# A nanobody against the bacterial phosphocarrier protein HPr

Target, an HPr family protein: MEHITESVLIQNKFGLHARAASVFVHTAARFSSEIKIGRNGDNDFVNGKSILGVLCMAVSPGNKIIIRAIGKDARVAMDALIELVNNKFGEEE

Starting nanobody: QVQLVESGGGLVQAGGSLRLSCAASGFISSDAPSAWYRQAPGKEREWVAAIYPILDSTKYADSVKGRFTISRDNAKNTVYLQMNSLKPEDTAVYYCYVGDGSGYWGQGTQVTVSA

The site combines the target's Arg30 and Phe31 with Asp73 and a helical face that includes Val76, Ala80, Glu83 and Leu84. The nanobody's CDR1 and CDR3 loops lie near Arg30, while CDR2 meets the helical face. Numbering is sequential along each chain, with no antibody scheme applied.

All structures and outcomes here come from a model's predictions, not from experiments. Each step makes swaps in the template, the best nanobody so far.

## CDR3 and its neighbors

Step 1 makes p.Gly101Asp/p.Gly103Pro in CDR3. Gly101 forms a backbone hydrogen bond with target Arg30, while Gly103 has no steady contact. For predicted binding, the pair is very harmful. The model cannot place the variant with confidence. Glycine allows backbone angles that other residues resist, so either swap could distort the loop.

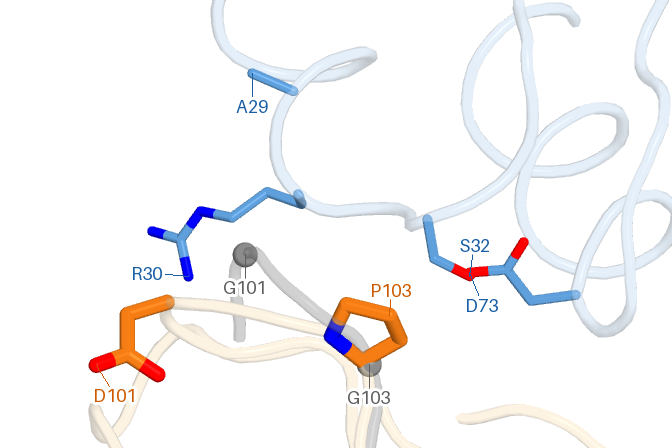
p.Gly101Asp/p.Gly103Pro laid onto the template's pose near target Arg30 and Ser32, with old side chains gray, new ones orange and target residues blue. Here and below, any dashes link polar atoms that lie close in one sampled model; the text counts only contacts that most of the models share.

Step 2 makes p.Gly99Ala/p.Gly103Pro, where Gly99 only grazes target Arg30. The computed binding verdict is strongly unfavorable, and no reliable pose emerges. The rigid proline, common to both steps so far, is a plausible culprit, though it is never tested alone.

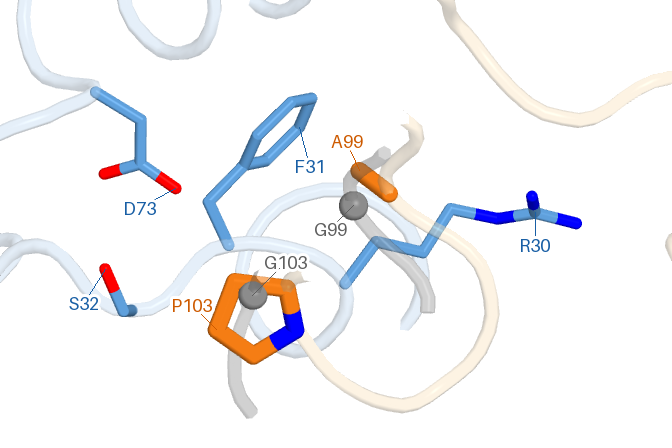
p.Gly99Ala/p.Gly103Pro near target Arg30, Phe31 and Ser32.

Step 3, p.Leu55Gly/p.Gly99Tyr, changes Gly99 along with CDR2's Leu55, which rests against target Ala80, Glu83 and Leu84. The complex is predicted to form far less readily, and its geometry is uncertain. Lost packing at 55, crowding at 99, or both could be responsible.

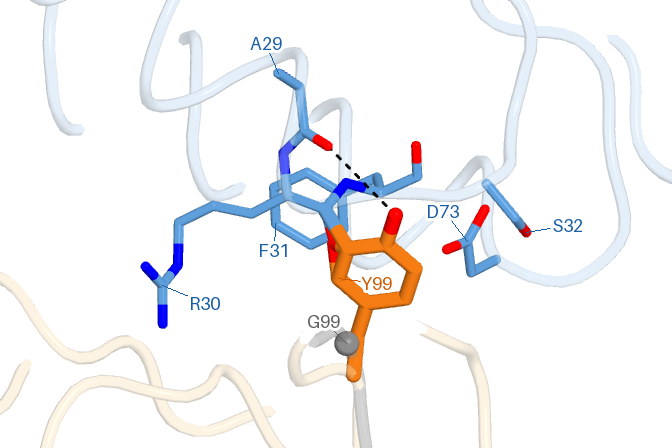
p.Gly99Tyr near target Arg30, Phe31 and Asp73.

Step 4 makes p.Ser57Thr/p.Tyr97Ser. CDR2's Ser57 hydrogen-bonds to target Glu83, and CDR3's Tyr97 lies against target Phe31 and Asp73, hydrogen-bonding to the latter. This variant falls far below the template in modelled binding and has no dependable pose. Threonine keeps a hydroxyl, whereas serine has neither tyrosine's ring nor its reach, so position 97 is the likelier cause.

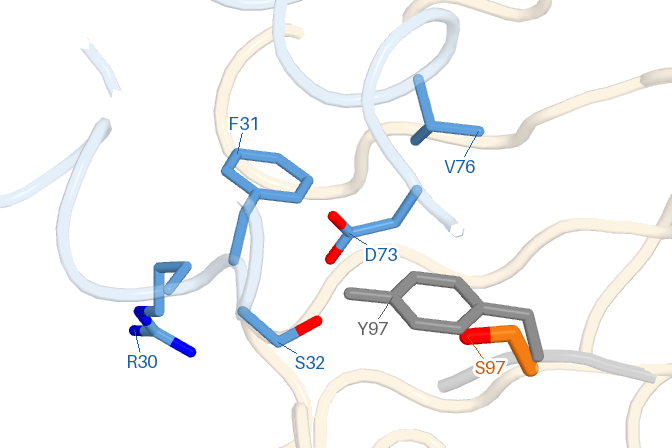
p.Tyr97Ser laid onto the template's pose near target Phe31, Asp73 and Val76.

## The CDR1 edge

Step 5 makes p.Ser29Thr at a residue that just brushes target Arg30. For predicted binding, the swap is inconsequential, and the template stays. Thr29 does hydrogen-bond to Arg30, but such a bond at an exposed edge may gain little over bonding to water.

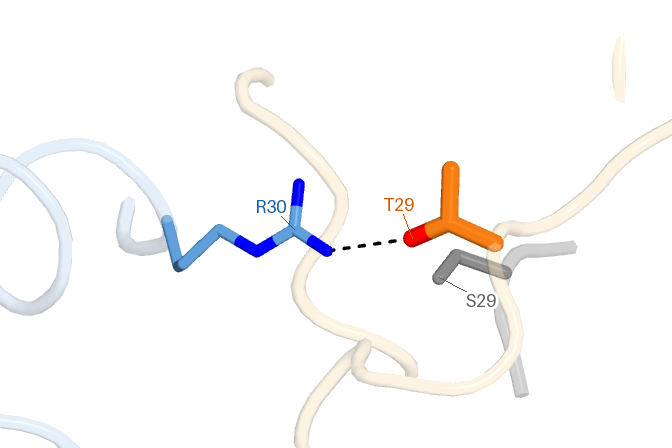
p.Ser29Thr beside target Arg30.

## CDR2 along the helix

Step 6 makes p.Leu55Tyr/p.Gly99Ala, changing the leucine on target Ala80, Glu83 and Leu84 and the glycine beside target Arg30. The computed verdict is favorable, and this becomes the template. Tyr55 covers target Glu83, Leu84 and Asn87. Ala99 nestles against target Arg30 and Phe31, and its backbone hydrogen-bonds to Arg30, although Gly101 loses its own bond there. Both new side chains plausibly fill useful space. Alanine is evidently tolerated at 99, which deepens the suspicion of proline in step 2.

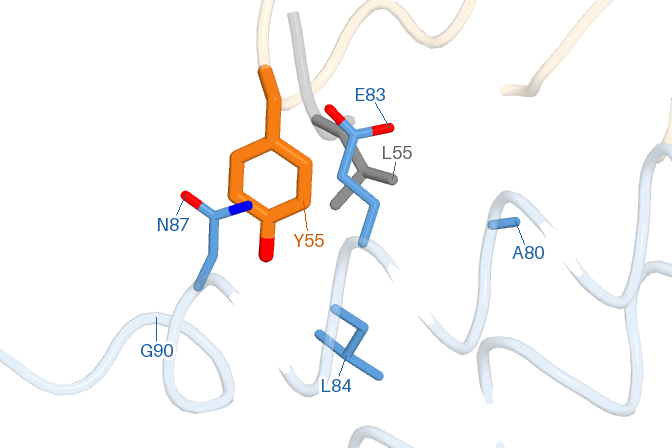
p.Leu55Tyr near target Glu83, Leu84 and Asn87.

Step 7, p.Tyr55Thr, replaces the ring lying on target Glu83, Leu84 and Asn87. The modelled complex forms less readily. Thr55 still meets Glu83 and Asn87 but misses Leu84, and binder Asp31 loses a salt bridge to target Arg30. The smaller side chain probably covers too little of the helix.

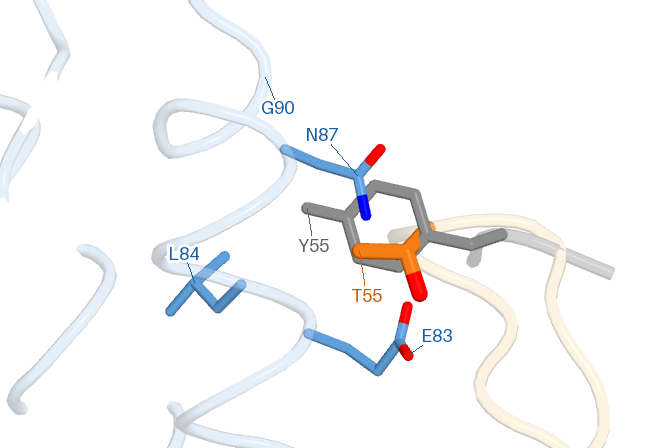
p.Tyr55Thr near target Glu83, Leu84 and Asn87.

Step 8 makes p.Ser34Thr/p.Tyr55Gly, changing the same tyrosine and a CDR1 serine with no steady contact. The variant underperforms the template in predicted binding. Thr34 stays clear of the target, and Gly55 scarcely reaches target Glu83 and Asn87. Binder Tyr52 trades its hydrogen bond to the backbone of target Val76 for one to Asp79. Losing the ring is again the likely cost.

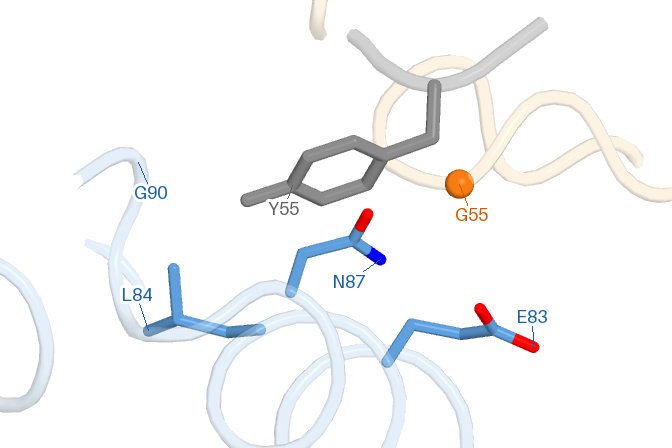
p.Tyr55Gly near target Glu83, Leu84 and Asn87.

## Around target Asp73 and Val76

Step 9 makes p.Ala35Ile/p.Tyr97Asp. CDR1's Ala35 lightly touches target Val76, while Tyr97 leans on and hydrogen-bonds to target Asp73. For modelled binding, the pair is severely harmful, leaving no trustworthy pose. Asp97 would bring a negative charge toward Asp73, and Ile35 may crowd Val76, but the two effects cannot be separated.

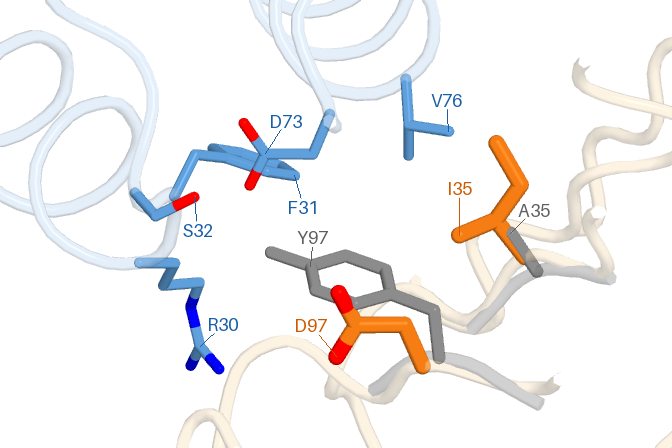
p.Ala35Ile/p.Tyr97Asp laid onto the template's pose near target Asp73 and Val76.

Step 10 makes p.Tyr52Arg/p.Tyr55Ile in CDR2. Tyr52 lies across target Val76, Asp79 and Ala80 and hydrogen-bonds to the Val76 backbone, while Tyr55 covers the helix farther along. The predicted verdict is strongly unfavorable, with no settled placement. Acidic target residues are nearby, but a flexible arginine may be a poor substitute for a ring on this partly nonpolar patch. Ile55 may add to the loss.

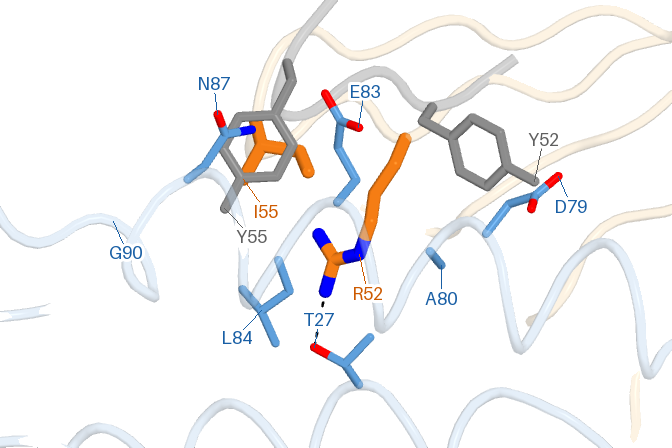
p.Tyr52Arg/p.Tyr55Ile near target Asp79, Ala80, Glu83 and Leu84.

## CDR3 near target Ser32

Step 11 makes p.Tyr55Thr/p.Ser102Arg, changing the helix-covering tyrosine and a CDR3 serine that skims target Arg30 and Ser32. The complex is expected to form less readily. Thr55 now meets only target Glu83, and Arg102 remains as peripheral as the serine. Since Thr55 alone lowered predicted binding in step 7, it could account for this result.

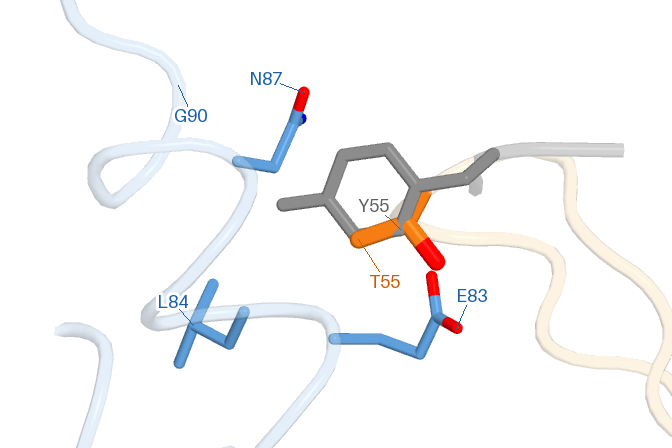
p.Tyr55Thr near target Glu83, Leu84 and Asn87.

Step 12 makes p.Ser34Met/p.Ser102Arg, at one serine away from the target and another at its fringe. This variant outperforms the template in computed binding and replaces it. Met34 makes no steady contact and Arg102 only brushes target Ser32, but binder Gly101 regains its backbone bond to target Arg30. The new side chains' contacts do not explain the gain. An indirect effect on loop shape is possible, and neither swap can be credited alone.

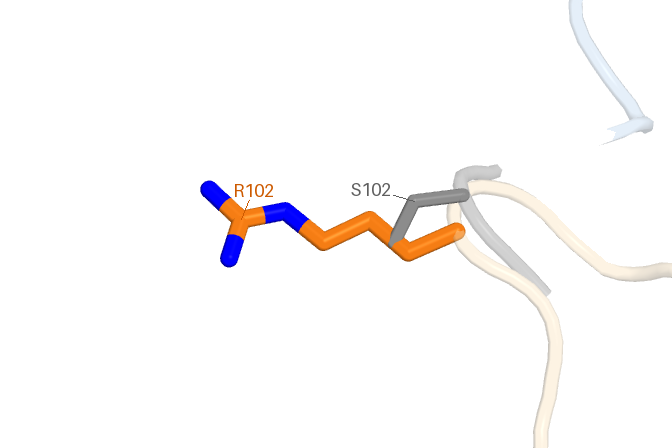
p.Ser102Arg, with no target residue close enough to draw.

Step 13, p.Arg102Trp, replaces the arginine at the edge of target Ser32. For predicted binding, it makes no real difference, so Arg102 stays. Trp102 touches Ser32 just as lightly, and binder Tyr55 slips off target Leu84. Neither charge nor a ring seems to matter much at 102.

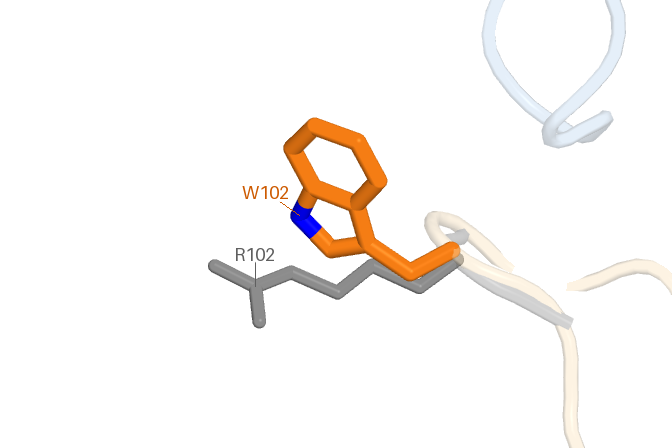
p.Arg102Trp, with no target residue close enough to draw.

## CDR1 and CDR2 between target Phe31 and Ala80

Step 14 makes p.Ala32Gln/p.Pro33Gln in CDR1. Ala32 grazes target Arg30, and Pro33 sits against target Phe31. The modelled verdict is strongly unfavorable. Yet Gln33 keeps Phe31 and adds target Ala80, Gln32 still grazes Arg30, and binder Asp31 gains a backbone hydrogen bond to Arg30. These contacts do not explain the drop. Losing proline's rigidity or burying a polar amide might.

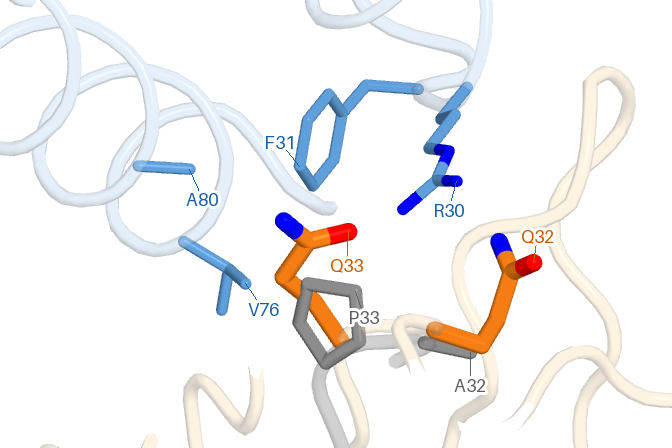
p.Ala32Gln/p.Pro33Gln near target Arg30, Phe31 and Ala80.

Step 15 makes p.Tyr52Trp/p.Gly101Thr. Tyr52 hydrogen-bonds to the backbone of target Val76, and Gly101 to that of target Arg30. The complex is predicted to form much less readily, and the model finds no convincing pose. Tryptophan is bulkier and lacks the hydroxyl, while branched threonine may strain CDR3. Either could be responsible.

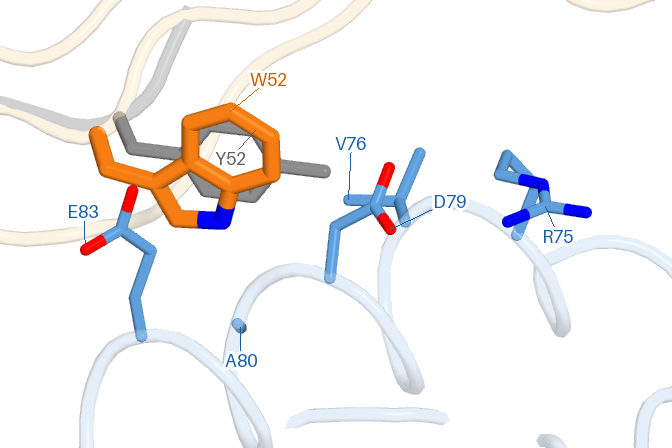
p.Tyr52Trp near target Val76, Asp79 and Ala80.

Step 16, p.Tyr52Lys, changes only the tyrosine spanning target Val76, Asp79 and Ala80. The variant trails the template badly in computed binding and cannot be placed reliably. Here position 52 is isolated, and the result suggests that a positive charge near Asp79 cannot make up for the ring's packing and the hydrogen bond.

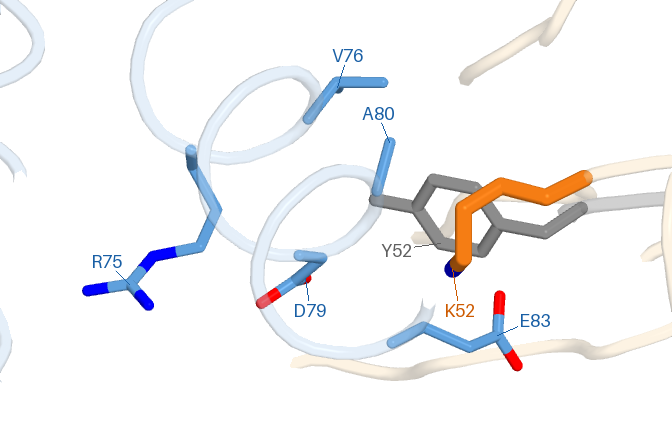
p.Tyr52Lys near target Val76, Asp79 and Ala80.

Step 17 makes p.Pro33Glu/p.Ala50Ile. Pro33 contacts target Phe31, and CDR2's Ala50 contacts target Val76. For predicted binding, the pair is very harmful, and the pose is unresolved. A charge beside Phe31 and extra bulk against Val76 are both plausible causes.

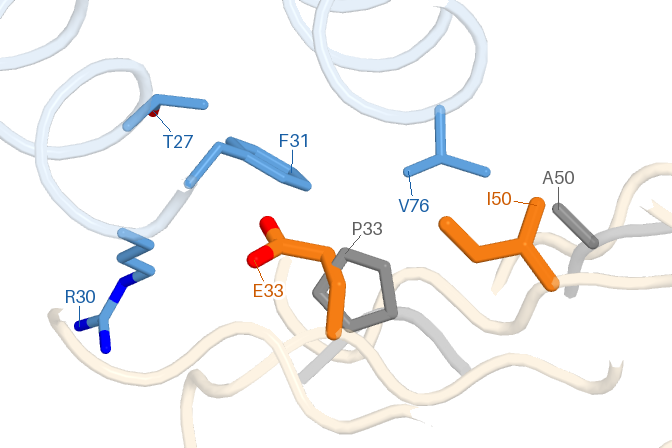
p.Pro33Glu/p.Ala50Ile near target Phe31 and Val76.

## CDR3 at target Arg30

Step 18, p.Gly101Asp, replaces the glycine whose backbone bonds to target Arg30. The computed verdict is favorable, and the variant becomes the template. Asp101 itself hardly touches Arg30. Instead, the backbones of binder Ala99 and Arg102 gain hydrogen bonds to it, and Arg102 settles against target Ser32, while binder Pro33 loses its packing on target Phe31. The benefit probably comes from a reseated loop, perhaps helped by negative charge near Arg30. Step 1 included this swap, but with Pro103 and on a different template.

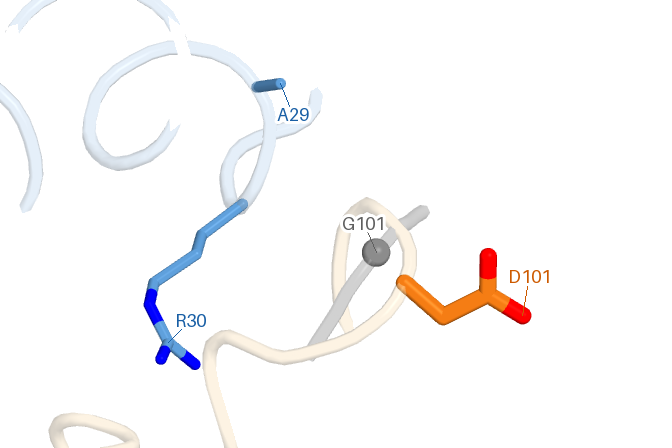
p.Gly101Asp near target Ala29 and Arg30.

Step 19 makes p.Tyr52Asn/p.Arg102Leu. Tyr52 spans target Val76, Asp79 and Ala80. Arg102 bonds to the backbone of target Arg30 and rests on Ser32, close to the like charge of target Lys49. The modelled complex forms less readily. Leu102 keeps the Arg30 and Ser32 contacts without that repulsion, but Asn52 gives up the tyrosine's contacts for a hydrogen bond to target Glu83. Binder Ala99 and Asp100 also lose their bonds to Arg30. New salt bridges elsewhere do not compensate, and the missing ring is the likelier cause.

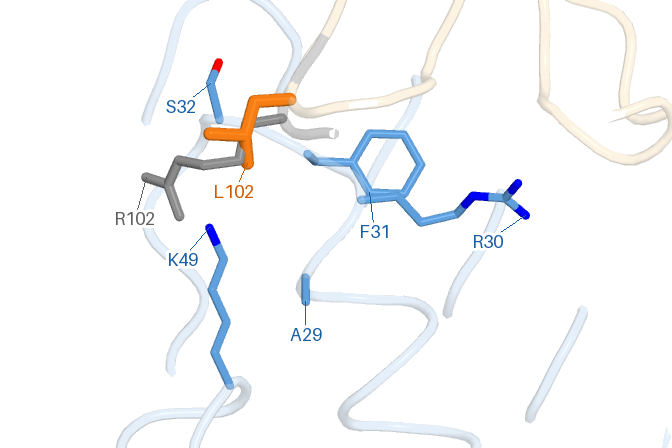
p.Arg102Leu near target Arg30, Ser32 and Lys49.

## The whole interface

The best design is that of step 18, carrying p.Ser34Met/p.Leu55Tyr/p.Gly99Ala/p.Gly101Asp/p.Ser102Arg. It is predicted to bind far better than the starting nanobody, with a confidently modelled interface.

Final nanobody: QVQLVESGGGLVQAGGSLRLSCAASGFISSDAPMAWYRQAPGKEREWVAAIYPIYDSTKYADSVKGRFTISRDNAKNTVYLQMNSLKPEDTAVYYCYVADDRGYWGQGTQVTVSA

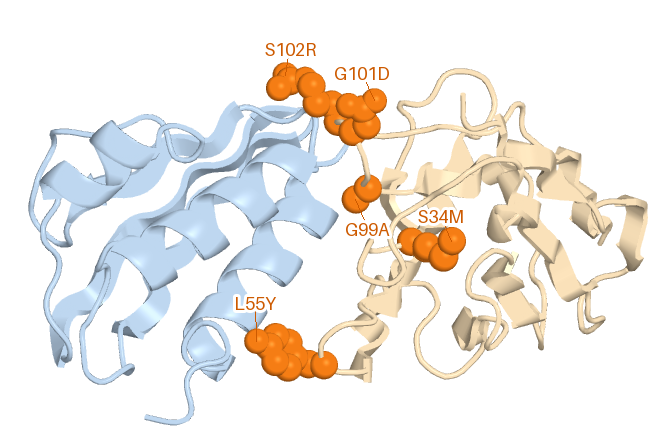
The final complex, with the target pale blue, the binder pale orange and side chains that differ from the start as orange spheres.

On the target's helical face, the predictions favor tyrosine at binder position 52, over Val76, Asp79 and Ala80, and another at 55, over Glu83 and Asn87. Binder Tyr97 and Ser57 supply hydrogen bonds to target Asp73 and Glu83, while binder Tyr37, Ala50 and Trp47 enclose target Val76 and Arg75.

At target Arg30, they favor a CDR3 that offers backbone hydrogen bonds from 99 and 102 and a salt bridge from Asp100. Binder position 99 suits a small alanine against target Phe31, and 101 suits aspartate. The side chain at 102 appears less constrained, and Met34 is supported only together with Arg102.

The predictions argue most directly against lysine at binder position 52 and a small residue at 55. On weaker evidence from paired swaps, they also discourage other replacements of Tyr52, losing Tyr97 or Pro33, adding bulk at 35 or 50, and placing proline at 103.